# A nanobody against the nickel metallochaperone HypA

The target is the hydrogenase maturation nickel metallochaperone HypA, from the Patescibacteria group.

Target sequence, possibly one domain of the protein: MHDLHLADKIIKQILEFGRQNNLQKIKSAYIKIGDIFEHGETISPENLQFNLIILSKATLAEGAKYEVEKMDNLGEYEIVEIEG

Starting nanobody, numbered sequentially like the target: QVQLVESGGGSVQAGGSLRLSCAASGQTSSINSVGWFRQAPGKEREGVAALMIPLRLRYYADSVKGRFTVSLDNAKNTVYLQMNSLKPEDTALYYCAADTGDLLAGFNEELYDYWGQGTQVTVSA

Predicted starting complex, target first:
């Protein structure tokens, strides 16, 4: 798994937001990802989505729908919206 | 220290639009979240929209989703609340608030360190 580190960072931020706002469930999250490199390759939106789904199991975010969109930024990502 | 001043409130008919402004001054680079809250007469204050700046995360109450949009103009140190398709139930005193801690505050009022005075929005049927 090439991009598990970024997915781990993002899920922790989503779960922290949920905890701080007393959400019972994270229904969805919309993420934009720029050119972020792990092990010499850019992280693809599909791989990030897959890893987010895996890391969500047994958490507030289990079953959440993730939408990941590419953006034209170097080294940046945004968690654009959370629904819960 | 941060100071917040809301503006843009007023009276509109249902279906109309307003844009509220929250102008920040002071140590504005320390602001991590801005939240919009509202309080209608006889009701508890509730979160409406919030912007968590480091992640560019926007969070909306279900009752306003699709109608309200929060945004930031960094050059002016101003956060906006664009309110479209206004309904009489949106009538309230609207406050902006800022969190300067490390936390992503959302609608958690206890995390907000600084509050504006409020601007009245009145929507007539």
């Amino acid at each position: 798994m090439h991009d598990l580190h970024l997915a781990d960072k993002i899920i922790k931020q989503i779960l922290e937001f949920g905890r701080q706002n007393n959400l019972q469930k994270i229904k969805s999250a919309y993420i934009k990802i720029g050119d972020i490199f792990e092990h010499g390759e850019t992280i693809s939106p599909e791989n990030l989505q897959f890893n987010l789904i895996i890391l969500s199991k047994a958490t507030l975010a289990e079953g959440a729908k993730y939408e990941v969109e590419k953006m034209d930024n170097l080294g940046e990502y945004e968690i654009v919206e959370i629904e819960g | 220290q941060v100071q917040l001043v809301e503006s843009g409130g007023g009276s509109v008919q249902a279906g109309g639009s307003l844009r509220l402004s929250c102008a920040a001054s002071g140590q504005t680079s320390s602001i991590n979240s801005v939240g919009w809250f509202r309080q209608a007469p006889g009701k508890e204050r509730e979160g409406v929209a919030a912007l968590m700046i480091p992640l560019r995360l926007r969070y909306y109450a279900d009752s306003v989703k699709g109608r309200f949009t929060v945004s930031l103009d960094n050059a002016k140190n101003t956060v906006y609340l664009q309110m479209n398709s206004l309904k009489p139930e949106d009538t309230a005193l609207y406050y902006c608030a800022a969190d300067t801690g490390d936390l992503l505050a959302g609608f958690n009022e206890e995390l907000y360190d600084y509050w504006g005075q409020g601007t009245q929005v009145t929507v007539s049927a």

All structures and outcomes here come from computer predictions, and none was measured in an assay.

## Around the target's Phe17

The first candidate carried Y59L and was, by the model, much less likely to bind than the starting design, which remained the reference (the best design so far). Tyr59, in the binder's CDR2, had rested against Phe17 on the target's helix. With leucine there, the model could not place the nanobody reliably. Leucine is hydrophobic too, so the loss suggests that this site needs the reach, flat ring or hydroxyl of tyrosine.

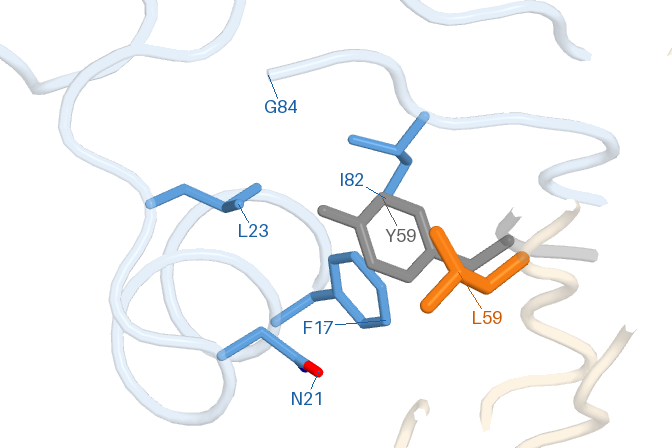
Y59L, with the old side chain in gray, the new one in orange, and the target's Phe17, Asn21, Leu23, Ile82 and Gly84 in blue. Throughout, dashed lines are the polar contacts of just the one model drawn; a bond that most other predictions lack is treated as absent in the text.

M52K+L103N made binding less likely in the model and was dropped. Met52 in CDR2 had touched the target's Phe17, and Leu103 in CDR3 had touched its Gln20. The candidate had no dependable predicted arrangement. Placing a charged lysine in a hydrophobic contact could be costly, but this pair alone could not show which mutation was responsible.

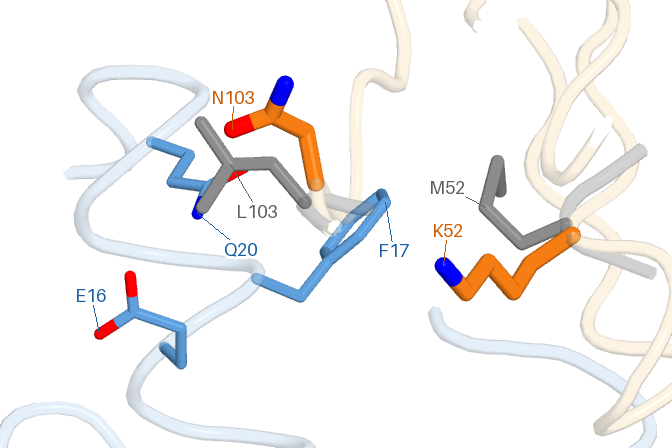
M52K+L103N beside the target's Glu16, Phe17 and Gln20.

With M52I, the nanobody was predicted to be much more likely to bind, and this candidate became the reference. Ile52 met the target's Phe17 as methionine had, while new contacts appeared elsewhere. The binder's Tyr59 reached the target's Ile82 and hydrogen-bonded to the backbone of Gly84, and the backbone of the binder's Leu104 bonded to the target's Gln20. Isoleucine is shorter and less flexible than methionine, and may have let both loops settle more closely around the helix.

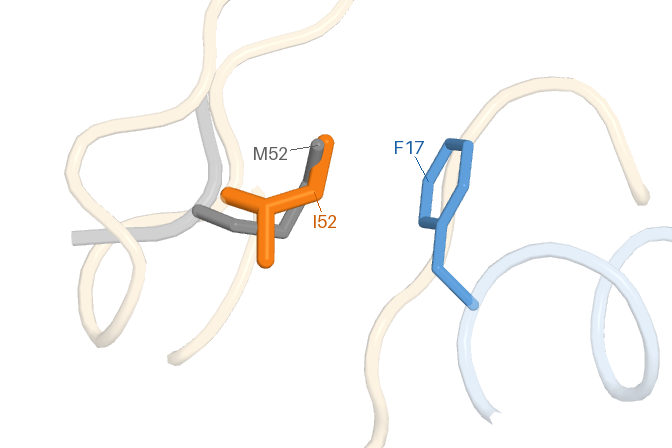
M52I beside the target's Phe17.

## The target's strand and helix

The model judged L55I less likely to bind, so Leu55 stayed. In CDR2, either residue touched the target's Gln13 and Ile79 and formed a backbone-to-backbone hydrogen bond with Ile79, on the target's strand. These unchanged contacts did not explain the result. Isoleucine branches closer to the backbone than leucine does, which may have made for a poorer fit here.

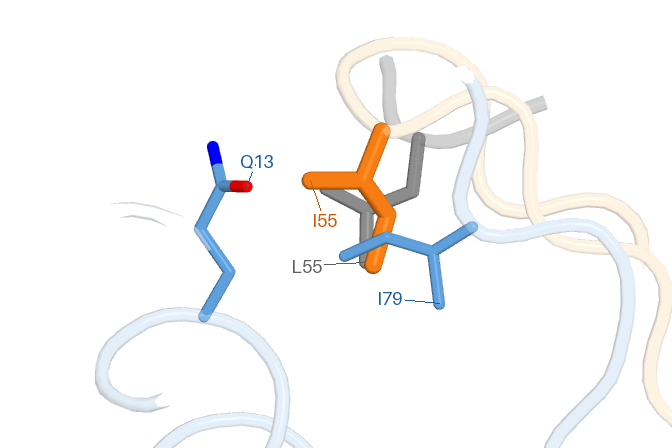
L55I with the target's Gln13 and Ile79.

L104P left the nanobody much less likely to bind, according to the model, and was discarded. Leu104 in CDR3 had lain against the target's Glu16 and Phe17 while its backbone hydrogen-bonded to Gln20 and Asn21. Proline still touched the helix but lost those bonds. The backbone bonds from the binder's Gly106 and Asn108 to the target's Asn21 also disappeared, as did the bond from Tyr59 to the target's Gly84. Proline has no backbone NH and restricts the chain's shape, so it probably disturbed the whole loop.

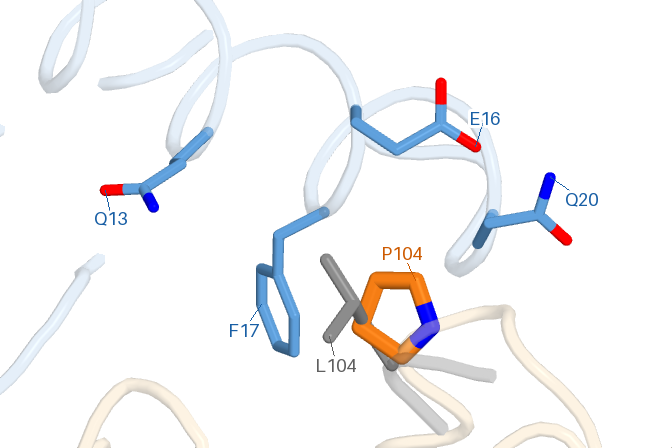
L104P with the target's Gln13, Glu16, Phe17 and Gln20.

Next came L111I, which the model rated less likely to bind than the reference. Position 111 in CDR3 touched the target's Gln20 with either side chain, so the contacts offered no clear cause. A difference in shape may have mattered, and leucine was kept.

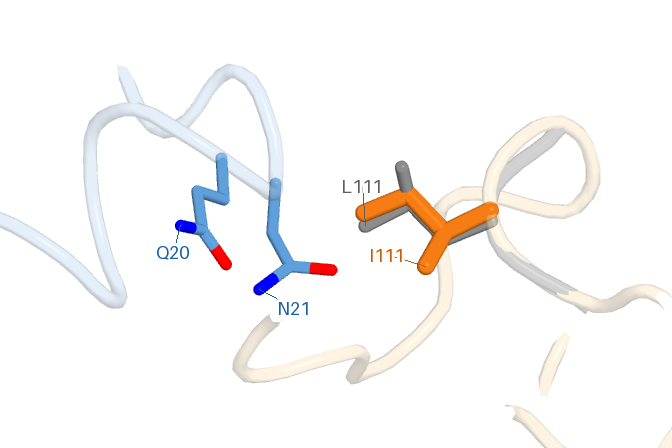
L111I near the target's Gln20 and Asn21.

For R58A, the predicted chance of binding was much lower, and the mutation was not kept. Arg58 in CDR2 had formed a backbone-to-backbone hydrogen bond with the target's Val80, whereas alanine hardly reached that residue. Alanine has the same backbone groups, but it favors helices over extended strands. A larger side chain may therefore have helped hold this stretch of CDR2 against the target's strand.

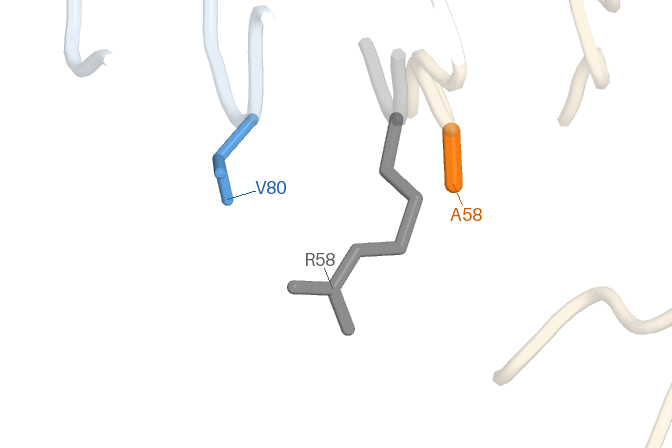
R58A beside the target's Val80.

The candidate with F107H was less likely to bind by the model's estimate, leaving the reference unchanged. This CDR3 position hydrogen-bonded to the target's Asn21 through its backbone, and histidine preserved the bond. The interface contacts thus gave no explanation. Possibly the more hydrophobic phenylalanine supported the loop from within the nanobody.

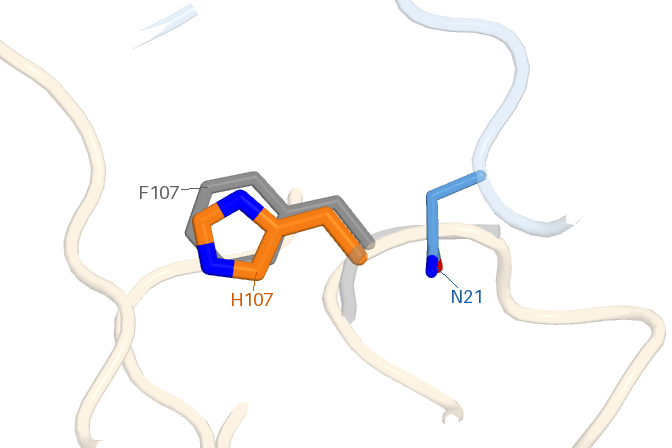
F107H near the target's Asn21.

L55R+A105G was modelled as much less likely to bind and was set aside. The binder's Leu55 had touched the target's Gln13 and Ile79 and paired with the Ile79 backbone, while Ala105 in CDR3 only grazed the target's Phe17 and Asn21. After the change, the model found no convincing way to dock the nanobody. Arginine may have brought charge into a hydrophobic contact, or glycine may have loosened CDR3, but the effects could not be separated.

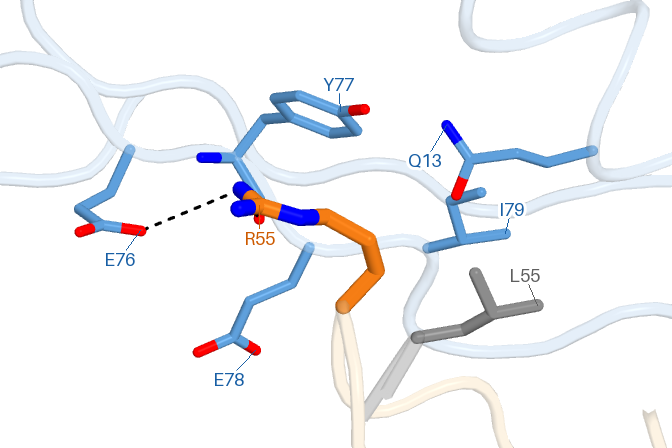
L55R with the target's Gln13, Glu76, Tyr77, Glu78 and Ile79.

## CDR3 at the end of the helix

With L104I, binding was much less likely in the prediction, and Leu104 was retained. Leucine had combined side-chain contact with the target's Glu16 and Phe17 with backbone bonds to Gln20 and Asn21. The isoleucine candidate could not be positioned with confidence. Both isoleucine and proline add bulk right beside the backbone, which suggests that this position needs an uncrowded main chain as well as a hydrophobic side chain.

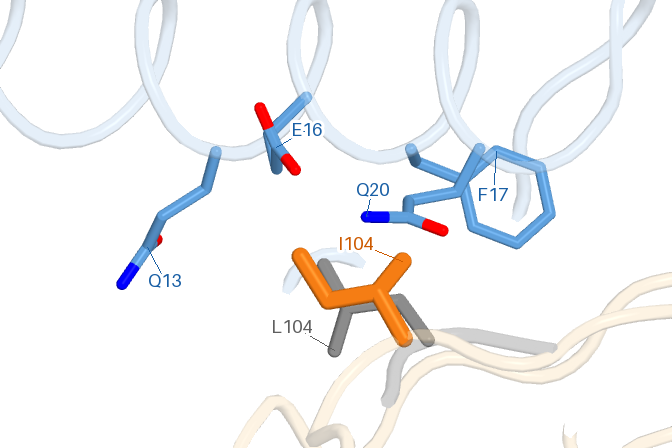
L104I with the target's Gln13, Glu16, Phe17 and Gln20.

L103N on its own was more likely to bind, by the model, and joined M52I in the reference. In this background, both leucine and asparagine only brushed the target's Gln20. The one new feature was that the binder's Asp62 came near the target's Glu83, a meeting of negative charges that would not explain a gain. A polar residue may simply suit a position that buries little against the target. The result also pointed to M52K as the likelier problem in M52K+L103N, although the backgrounds differed.

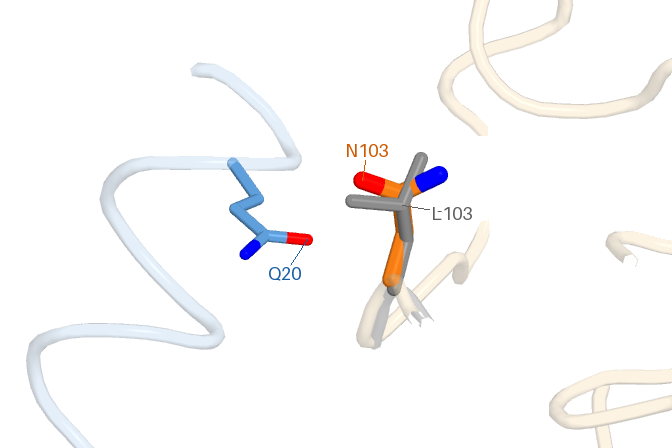
L103N near the target's Gln20.

The model found I52M+F107L less likely to bind, and neither mutation was carried forward. Met52 still touched the target's Phe17, and Leu107 kept the backbone bond to its Asn21. The binder's Asn103 now touched and hydrogen-bonded to the target's Gln20, and Asp62 moved away from the target's Glu83. However, Tyr59 lost the target's Ile82, and Gly106 lost its bond to the target's Asn21. The outcome agreed with the earlier preference for Ile52, though the share due to F107L was unknown.

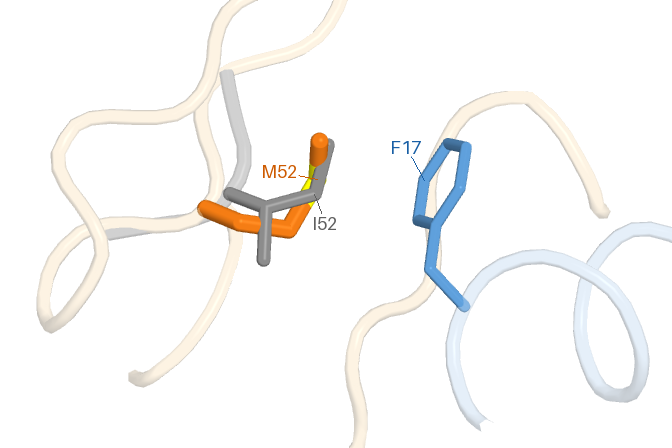
I52M beside the target's Phe17.

L111F gave a candidate that was predicted to be less likely to bind, so it was dropped. Phenylalanine kept the contact with the target's Gln20, and the binder's Tyr60 gained one with the target's Glu81. Meanwhile, Asn108 in CDR3 lost both its close contact with the target's Asn21 and its backbone bond to it. The larger ring may have displaced this part of the loop. Together with L111I, this suggested that leucine's particular shape mattered.

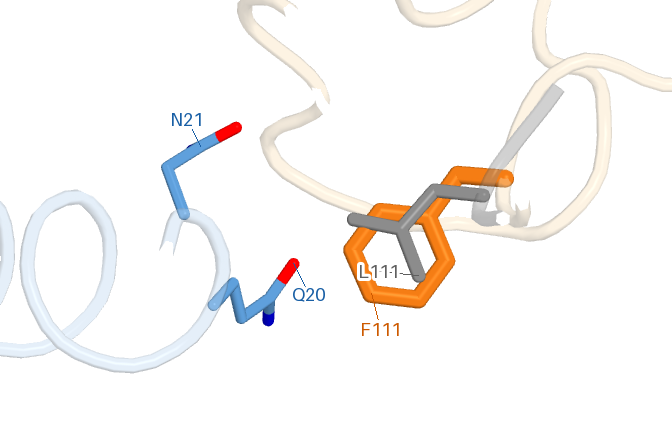
L111F near the target's Gln20 and Asn21.

## The strand edge and the adjoining helix

R56Y+R58H made the nanobody more likely to bind in the model, and both CDR2 mutations entered the reference. Arg56 had formed a salt bridge with the target's Glu76 and lain against Glu78; tyrosine gave up the bridge but kept the Glu78 contact. His58 preserved the backbone pairing with the target's Val80 and added a side-chain hydrogen bond to the Val80 backbone. In the binder's framework, Tyr60 came against the target's Glu81 and Lys65 against its Glu83, while Asp62 no longer sat near Glu83. A closer fit along the strand may have outweighed the lost salt bridge, though this candidate could not assign credit to either mutation.

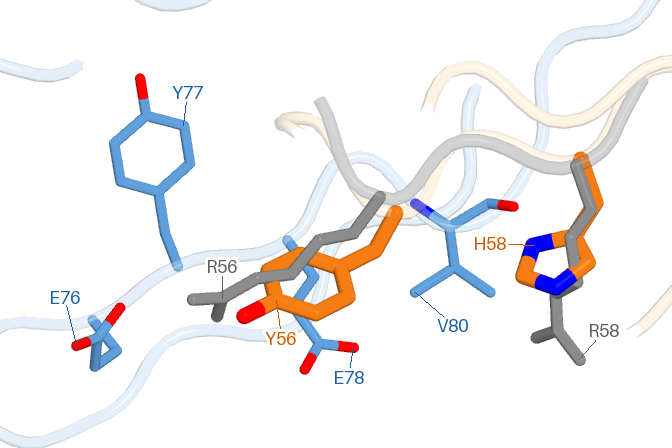
R56Y+R58H with the target's Glu76, Tyr77, Glu78 and Val80.

By the model, G106E was much less likely to bind, and glycine stayed. Gly106 in CDR3 had made a backbone hydrogen bond to the target's Asn21, and with glutamate no reliable complex emerged. Glycine fits tight spaces and allows backbone angles that other residues resist. A large, charged side chain may have been incompatible with the loop's close approach to the helix.

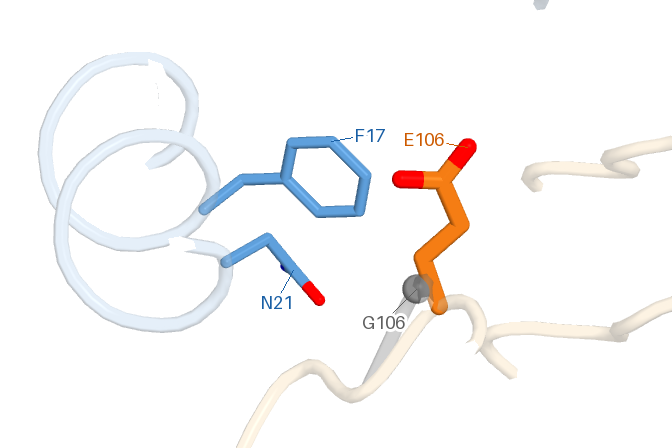
G106E near the target's Phe17 and Asn21.

For L55Y+Y59K, the model indicated a much lower likelihood of binding, and the reference stood. The binder's Leu55 had touched the target's Gln13 and paired with the Ile79 backbone. Tyr59 had lain against the target's Phe17 and Leu23 and bonded to the Gly84 backbone. The mutated nanobody's position on the target was uncertain. A bulky ring at 55 or a charge in place of the ring at 59 could each have been responsible, and both positions had already proved sensitive.

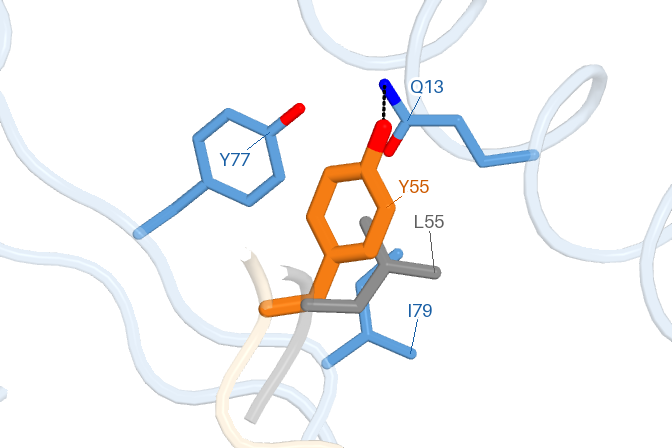
L55Y with the target's Gln13, Tyr77 and Ile79.

H58R, which restored arginine while keeping Tyr56, was less likely to bind in the prediction, so His58 remained. The backbone pairing with the target's Val80 survived, but the side-chain bond to Val80 was lost, along with the contact between the binder's Tyr60 and the target's Glu81. This isolated a benefit of histidine, plausibly because its ring offers a well-placed hydrogen-bonding group. It did not establish whether Tyr56 helped on its own.

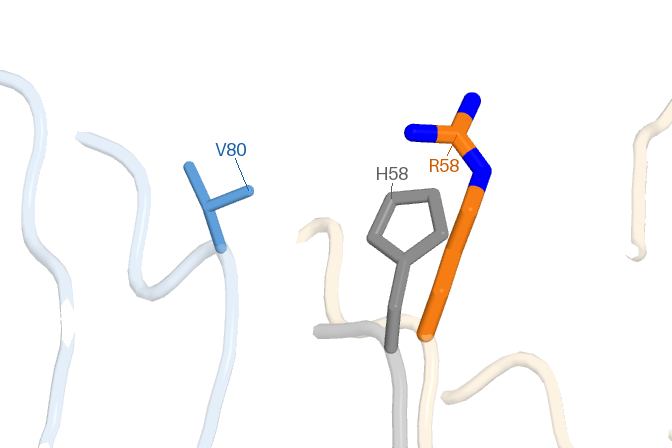
H58R beside the target's Val80.

## The whole interface

The best design carried M52I+R56Y+R58H+L103N. By the model, it was much more likely to bind than the starting nanobody, and its interface was predicted with confidence.

Final nanobody: QVQLVESGGGSVQAGGSLRLSCAASGQTSSINSVGWFRQAPGKEREGVAALIIPLYLHYYADSVKGRFTVSLDNAKNTVYLQMNSLKPEDTALYYCAADTGDNLAGFNEELYDYWGQGTQVTVSA

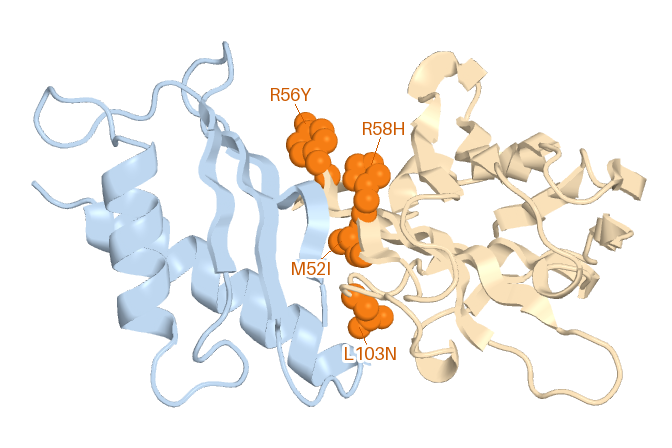
The final complex, with the target in pale blue, the binder in pale orange and the side chains that differ from the start as orange spheres.

The predictions favored a hydrophobic cluster around the target's Phe17, formed by the binder's Ile52, Leu57, Tyr59 and Leu104. Isoleucine was preferred to methionine at 52, and tyrosine at 59 also reached the target's Leu23 and Gly84. Leu57, which was never mutated, linked this cluster to the target's strand.

Along that strand, the model favored backbone pairing from the binder's Leu55 to the target's Ile79 and from His58 to Val80, with histidine adding a side-chain bond. Tyr56 was acceptable against the target's Glu78. The framework's Tyr60 touched the target's Glu81, and Lys65 formed salt bridges with Glu81 and Glu83, though neither binder position was varied.

At the target's Gln20 and Asn21, the predictions favored a CDR3 that preserved the hydrogen bonds from Leu104, Gly106, Phe107 and Asn108, with leucine at 111 and polar asparagine at 103. They disfavored isoleucine at 55, 104 and 111, proline at 104, leucine at 59, alanine at 58, glutamate at 106, histidine at 107 and phenylalanine at 111. Charged replacements at 52, 55 and 59 also fared poorly, but were tried only alongside other mutations. Overall, the model favored hydrophobic side chains of the particular shapes that let the nanobody's backbone bond to both the helix and the strand.